# Mutating a minibinder against a phosphohistidine phosphatase

The starting design is a helical minibinder of 79 residues that rests mainly its first and fourth helices against the phosphohistidine phosphatase of *Negativicoccus succinicivorans*. All structures and outcomes described here are computed predictions, untested by experiment.

Target sequence: MRLYLMRHGHAVKERAALDNFHRPLTDTGIAETEKMGRHLKEMLPDQAVGIYLSPLVRTQQTGEILARTLRDGRAAADVTSGTLYALARDNWEPLDNHLINLTASGGPEHVFFVSHQPFLEAWLYGLTGVSLSFKQSSVAVIDLRRGKKSKLVAYLTPSLWEK

Starting binder sequence: MSFEKRLEQLMKDYKKLSKAMKKYLKKNGIDADDVKKLVDNDIDLAAELFKDLMKDEVGVEDEEVIKMLLFAYFIGKDI

A model of the two together, with the target as the first chain:
């Protein structure tokens, strides 16, 4: 199974009428997420893709853009998405049972987790032993391995491409 | 419905929830930290327990929207 740990796009700053939970993406965050989605679509095999989203507005919006972009030229049933509240918690360890269940169930071989910092850095370290601070709209690509540390295959940022 | 309209509605419902929940917890002598632990540990049970409050005081019946609003209110302030 291949995991795609993704940080949400650039988001509007918190202000008196806009709390942290409800911060939407900026126009830049939307454009960079769309760019990432197009290049990820070209890299992915023509197989089922699962998307799990933190409940925050900016991660939900990032996931909606990603799902829409990946579905272009696919059956809608091949790209699934849903909210996973554990992605907004401070501790990644409860997700280990979730990964075990995914690998056992014959579900998608390509699975995205859209979340925020510092959760993604902590989880990547737990999975792979690699410390990395996620840039916005960036994706860590991981080959999941059981009984040993999983492998960080790639770290992709929007700046890899002009378009 | 556009994302912008969905966000406006979500924020409107969040304001209604904030007022209704504060009143409800005070009236019933319920410790907000106990509900926060419930939301953090079992969002599905929390949504079921507050289903009538959400319908009657906020006007929301969609289970996924209820979960997001409860999580935003009890946990989201600490993120």
């Amino acid at each position: 199974m291949r995991l795609y740990l993704m940080r949400h796009g650039h988001a509007v700053k918190e202000r008196a009428a806009l709390d942290n939970f409800h911060r939407p993406l900026t126009d830049t965050g939307i454009a960079e997420t769309e760019k990432m989605g197009r290049h990820l679509k070209e890299m992915l095999p023509d197989q089922a893709v699962g998307i799990y989203l933190s409940p925050l507005v900016r991660t939900q919006q990032t996931g909606e853009i990603l799902a829409r972009t990946l579905r272009d030229g696919r059956a809608a049933a091949d790209v699934t998405s849903g909210t996973l509240y554990a992605l907004a918690r401070d501790n990644w360890e409860p997700l280990d049972n979730h990964l075990i269940n995914l690998t056992a169930s014959g579900g998608p071989e390509h699975v995205f987790f859209v979340s925020h910092q510092p959760f993604l850095e902590a989880w990547l370290y737990g999975l792979t032993g690699v410390s990395l601070s996620f840039k916005q709209s960036s994706v860590a690509v991981i080959d999941l391995r059981r009984g040993k540390k999983s492998k960080l295959v790639a770290y992709l940022t929007p700046s890899l491409w002009e378009k | 419905m556009s994302f912008e309209k969905r966000l406006e509605q979500l924020m409107k419902d969040y304001k209604k929830l904030s007022k209704a929940m504060k009143k409800y917890l005070k009236k019933n002598g319920i410790d907000a930290d106990d509900v926060k632990k419930l939301v953090d540990n079992d969002i599905d049970l929390a949504a079921e327990l507050f289903k009538d409050l959400m319908k009657d005081e906020v006007g929301v019946e969609d289970e996924e929207v209820i979960k997001m609003l409860l999580f935003a209110y009890f946990i989201g302030k600490d993120i």

On binder helix 1, F3 meets target Q61, R6 forms a salt bridge with target E64, and L7 lies against target P24 and V57. Binder L10, M11 and Y14 gather around H22 in a target loop. On helix 4, M68 touches target F21 and Q60, while F71 sits among target F21, P55, Y85 and A88. Elsewhere, binder D40 pairs with target R89. Each trial mutates the best design so far, called the reference, and is compared with it.

## Trial 1: M11Q, N41D and L53F

The variant carrying M11Q, N41D and L53F has a higher predicted affinity than the starting design. Q11, on helix 1, keeps the methionine's contacts with target L18 and H22, while positions 41 and 53 have no lasting contact before or after. Binder F3, L7 and K15 gain contacts with target Q60, Q61 and L18 respectively, and the R6 salt bridge is lost. Helix 1 may settle more favorably, although no single mutation can be credited. This variant becomes the reference.

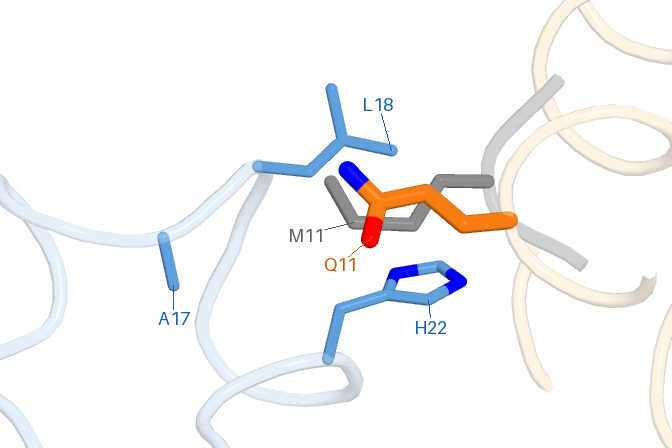
M11Q beside target A17, L18 and H22, with the old side chain gray, the new one orange and target residues blue. Dashes in these pictures mark polar contacts in a single prediction; the discussion ignores those that don't recur across predictions.

## Trial 2: F3Y, E64K and A72L

With binder mutations F3Y, E64K and A72L, the modelled association seems to deteriorate sharply. In the reference, F3 lies against target Q60, Q61 and E64, binder E64 grazes target Y85, and A72 meets target F21. The variant cannot be placed reliably, so its contacts are unknown. Leucine might crowd target F21, but the charge reversal could also matter.

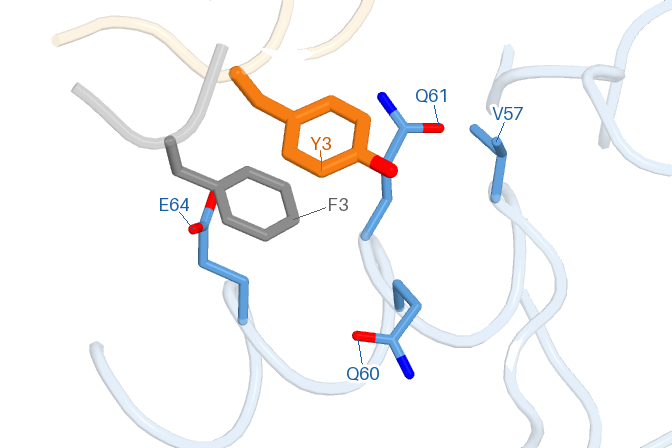
F3Y with target V57, Q60, Q61 and E64.

## Trial 3: L10V

Against the reference, L10V is predicted to be a much weaker binder. L10, on helix 1, only brushes target F21 and V57. Valine makes no persistent contact, and binder K15 loses target L18. These small changes hardly explain so large an effect, though a shorter, β-branched residue may support the helix less well.

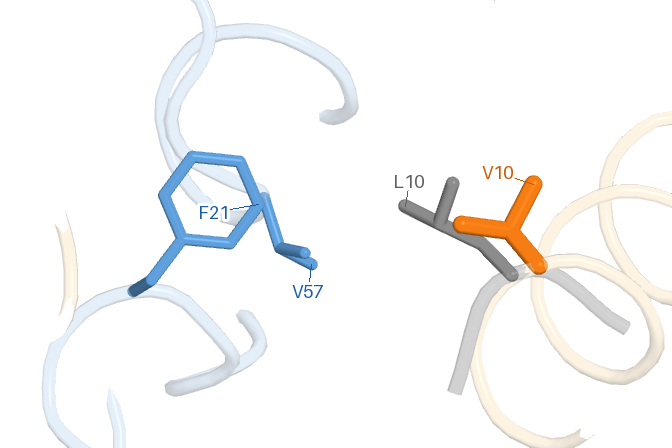
L10V near target F21 and V57.

## Trial 4: Y14K, F71V and A72Q

The affinity of the Y14K, F71V and A72Q variant is estimated to be far below that of the reference. Before mutation, Y14 contacts target L18 and H22 and hydrogen-bonds to target D19, while F71 and A72 cover the patch around target F21. No dependable bound arrangement emerges afterwards. Removing two aromatic rings and introducing an amide probably erodes nonpolar packing on both helices.

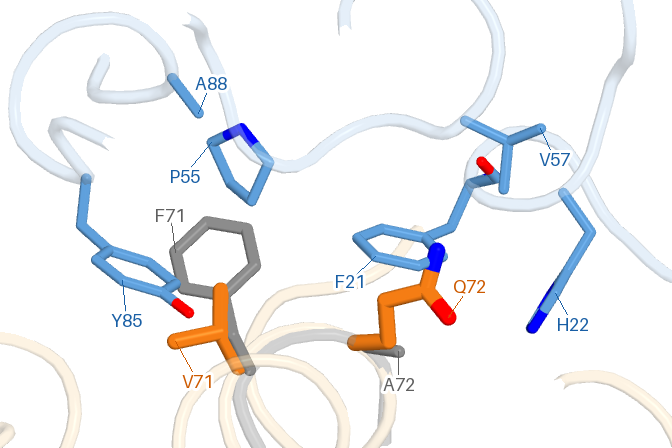
F71V and A72Q, overlaid on the earlier pose, with target F21, H22, P55, V57, Y85 and A88.

## Trial 5: E64L, G76A and I79V

For binder mutations E64L, G76A and I79V, computed affinity is much lower than for the reference. Position 64 still only skims target Y85. A76 rests on target F21, which glycine scarcely reaches, but binder M68 loses that ring. At the C terminus, valine gives up both the backbone hydrogen bond from I79 to target N20 and its contact with target A88. A loosened tail and a shifted helix 4 are both plausible causes.

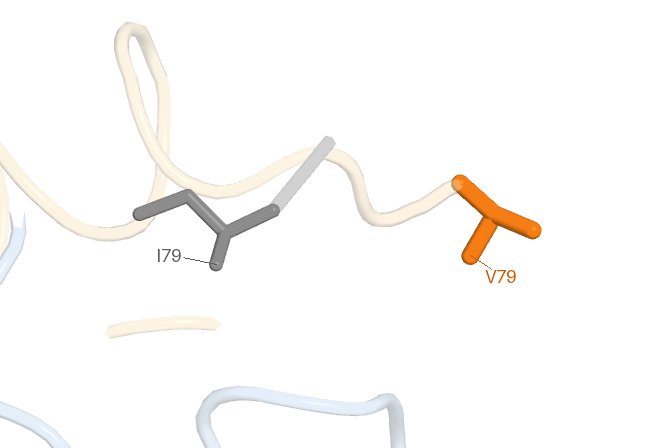
I79V, with the old binder overlaid on the new pose and no target residue close enough to draw.

## Trial 6: F3Y

With F3Y alone, the predicted association seems to hold. Tyrosine retains target Q61 and E64, though not Q60, suggesting that this polar stretch of target helix accepts either ring. F3Y by itself is therefore unlikely to explain trial 2. The reference keeps F3.

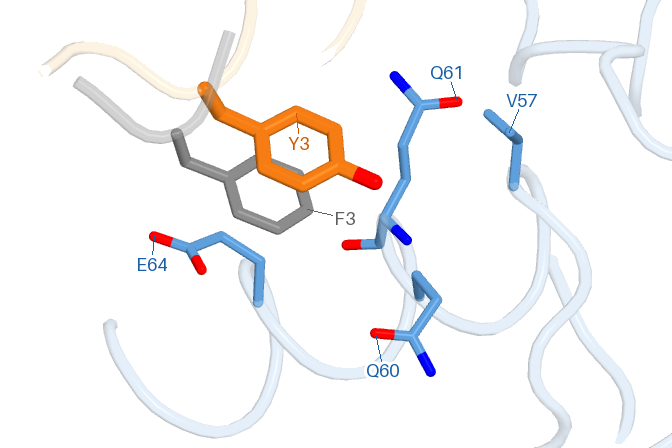
F3Y beside target V57, Q60, Q61 and E64.

## Trial 7: F53L

Relative to the reference, the F53L variant is predicted to be the stronger binder. Neither side chain at this helix 3 position steadily touches the target, so contacts offer no explanation; leucine may simply suit the binder's fold. The reversion is kept, leaving a reference that differs from the start only by M11Q and N41D.

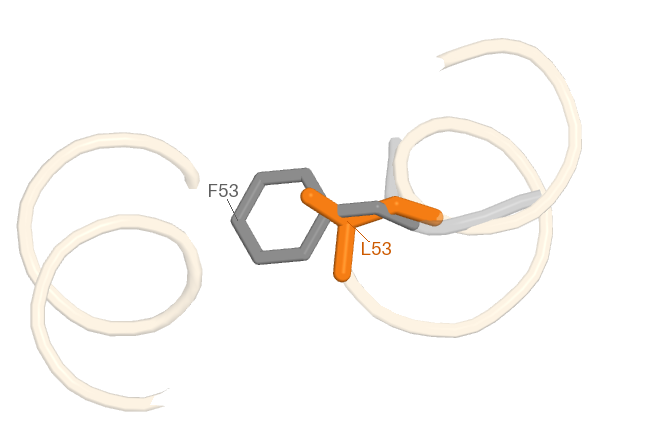
F53L, with no target residue near enough to be shown.

## Trial 8: F3E, K67H and K77E

The F3E, K67H and K77E variant has an estimated affinity far lower than the reference's. In the reference, F3 contacts target Q60, Q61 and E64, while K67 and K77 on helix 4 meet target Y85 and D19 respectively. The variant's placement is uncertain. Both new glutamates replace residues lying next to acidic target side chains, so repulsion is a reasonable inference, although K67H may contribute.

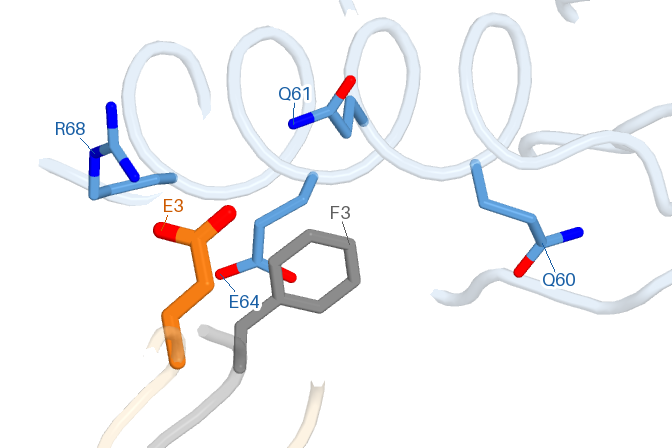
F3E, overlaid on the earlier pose, with target Q60, Q61, E64 and R68.

## Trial 9: F3H, L7I and F71V

Combining F3H, L7I and F71V gives a much lower predicted affinity than the reference. H3 retains only target Q61, whereas I7 adds target V57. V71 keeps target P55 and Y85 but no longer reaches F21, A88 or R89. Binder M68 loses target F21 and its backbone hydrogen bond to target Y85, and the main-chain bond between binder G76 and target F21 disappears. Despite new contacts elsewhere, valine seems too small for this site, though its effect is not isolated.

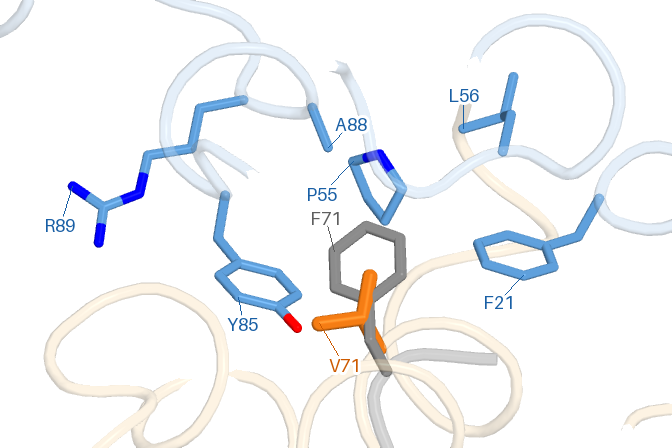
F71V among target F21, P55, L56, Y85, A88 and R89.

## Trial 10: F3I, D40N and E64D

With F3I, D40N and E64D in the binder, the modelled association seems to deteriorate. I3 touches only target E64. N40 exchanges the salt bridge to target R89 for a backbone hydrogen bond, and D64 remains marginal to target Y85. Binder R6 and L7 gain contacts, but G76 loses its bond to target F21 and I79 leaves target A88. Losing the ring at 3 or the charge at 40 could account for the decline.

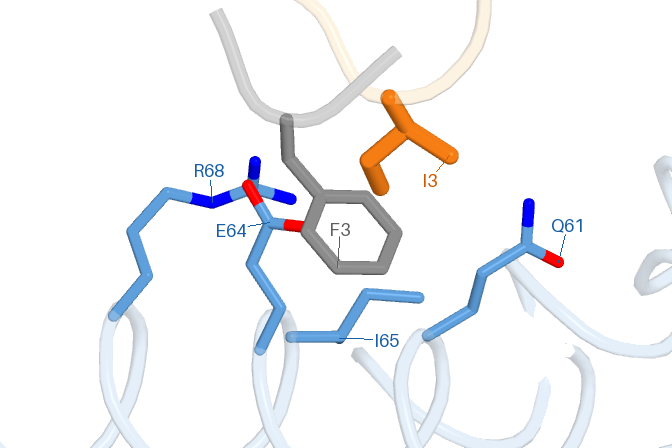
F3I, with the old binder overlaid on the new pose, beside target Q61, E64, I65 and R68.

## Trial 11: Y14E, M68F and F71Y

Compared with the reference, the Y14E, M68F and F71Y variant is expected to bind far more weakly. It has no trustworthy pose, so only the old contacts offer clues. Glutamate replaces a hydrogen-bond partner of target D19 with a like charge. On helix 4, a rigid ring at 68 and an added hydroxyl at 71 may overfill the space around target F21 and Y85.

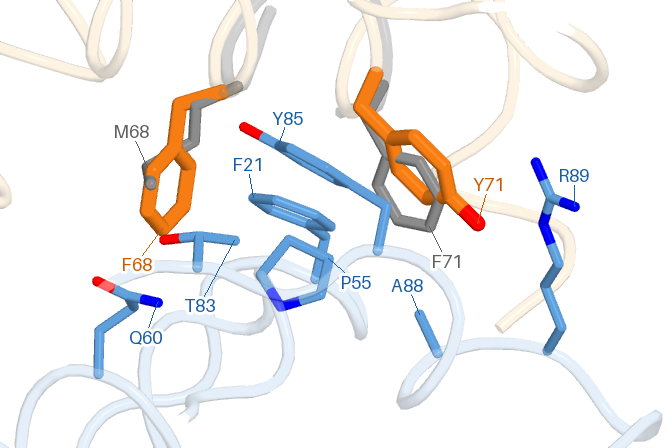
F71Y and M68F with target F21, P55, Q60, T83, Y85, A88 and R89.

## Trial 12: Y14W

The affinity of Y14W is estimated to be lower than that of the reference. Tryptophan still lies against target L18 and H22, but the hydrogen bond to target D19 is gone, as is the bond between binder G76 and target F21. A hydroxyl may thus be worth more at position 14 than a larger aromatic surface.

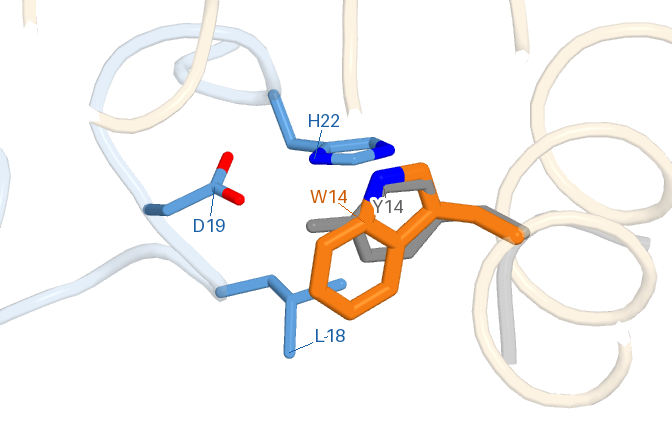
Y14W beside target L18, D19 and H22.

## Trial 13: Y14S, E64D and M68R

The binder with Y14S, E64D and M68R has a higher computed affinity than the reference. S14 trades the tyrosine's contacts for a hydrogen bond to target H22, while D64 still just grazes target Y85. R68 leaves target F21, preserves the contact with target Q60 and the backbone hydrogen bond to target Y85, and adds a hydrogen bond to the backbone of target P55. Binder F3 shifts from target Q60 and E64 to P24 and V57, L7 leaves target Q61, and R6 regains its salt bridge.

Arginine is flexible like methionine but ends in hydrogen-bond donors, which plausibly suits an available backbone carbonyl. The individual contributions remain unresolved, and all three mutations enter the reference.

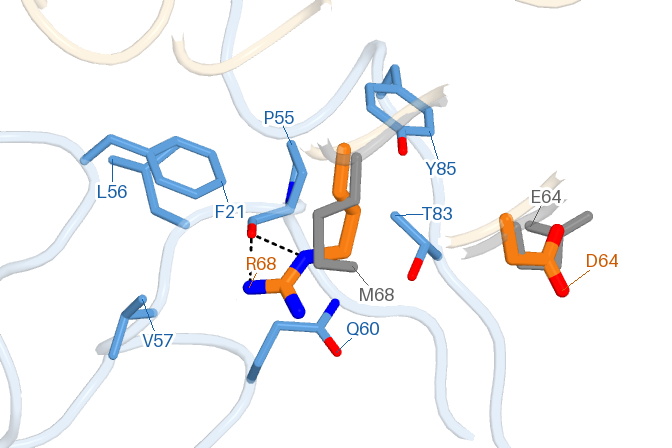
Binder M68R and E64D with target F21, P55, L56, V57, Q60, T83 and Y85.

## Trial 14: I43V

With I43V, the predicted association appears to hold. Both residues, on helix 3, contact target Y85, so the extra carbon of isoleucine seems dispensable. Target R89 gains a backbone hydrogen bond with binder D40 while losing binder F71 and I75. The mutation is not retained.

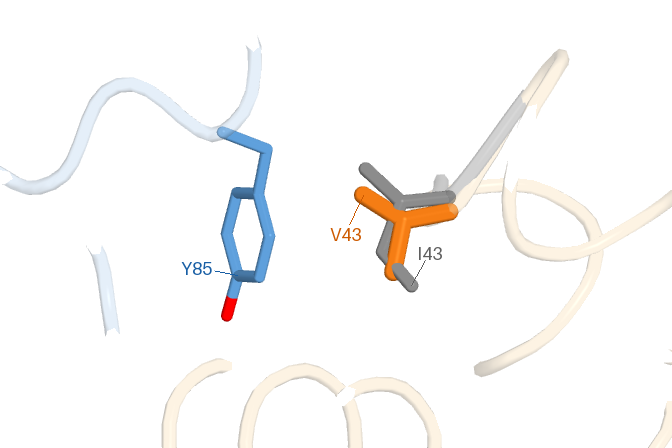
I43V next to target Y85.

## Trial 15: K15R

K15R is predicted to bind about as well as the reference. Lysine, on helix 1, leans on target L18, whereas arginine hardly reaches it, suggesting that this contact contributes little. The reference is unchanged.

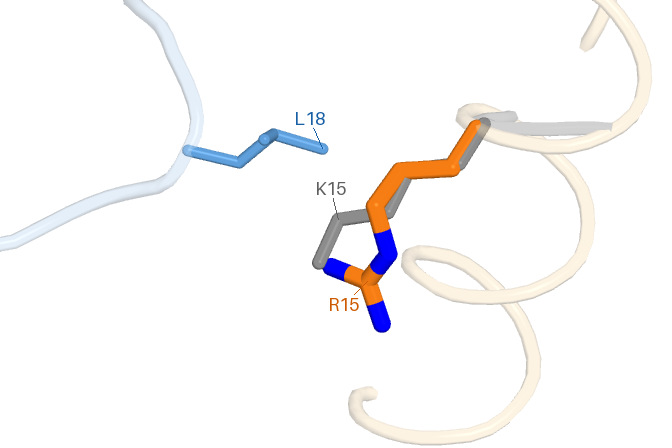
K15R next to target L18.

## Trial 16: L10F, K67W and R68M

With binder mutations L10F, K67W and R68M, affinity is estimated to fall far below that of the reference. There, L10 meets target H22, K67 meets target Y85, and R68 bonds to the backbone of target P55. No reliable complex is predicted for the variant. Methionine cannot make that side-chain bond, but earlier references dock with M68, so the bulky rings at 10 and 67 are also suspects.

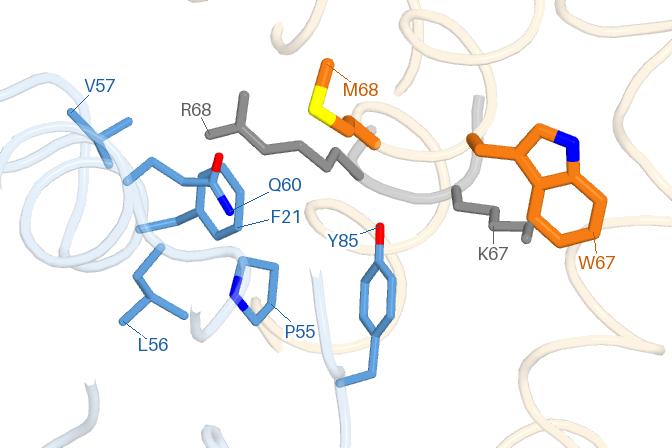
Binder R68M and K67W, overlaid on the earlier pose, with target F21, P55, L56, V57, Q60 and Y85.

## The resulting design

The best design is that of trial 13, carrying M11Q, Y14S, N41D, E64D and M68R. It is predicted to bind far better than the start, with a confidently modelled interface.

Final binder sequence: MSFEKRLEQLQKDSKKLSKAMKKYLKKNGIDADDVKKLVDDDIDLAAELFKDLMKDEVGVEDEDVIKRLLFAYFIGKDI

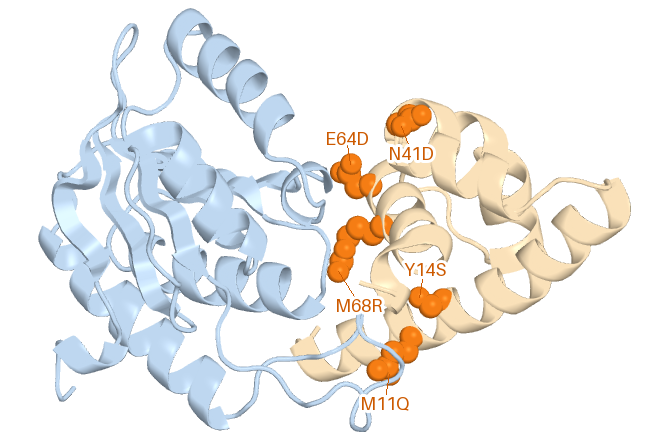
The whole final complex, with the target pale blue, the binder pale orange and side chains that differ from the start as orange spheres.

## What the target wants from a binder

The predictions favor an interface carried by binder helices 1 and 4. On helix 4, they favor phenylalanine at 71 against target F21, P55, Y85 and A88, a small neighbor at 72, and a long hydrogen-bond donor at 68. On helix 1, they favor phenylalanine or tyrosine at 3, leucine at 10, and a hydroxyl at 14 able to bond with the target loop. The best design also retains binder R6 and D40 opposite target E64 and R89, and backbone hydrogen bonds from G76 and I79. Conservative changes at binder positions 43 and 15 appear neutral.

The predictions directly disfavor valine at 10 and tryptophan at 14. Evidence from combined mutations, which is less certain, argues against shrinking F71, adding bulky side chains around it, disturbing the binder's C terminus, or placing acidic residues opposite target D19 and E64.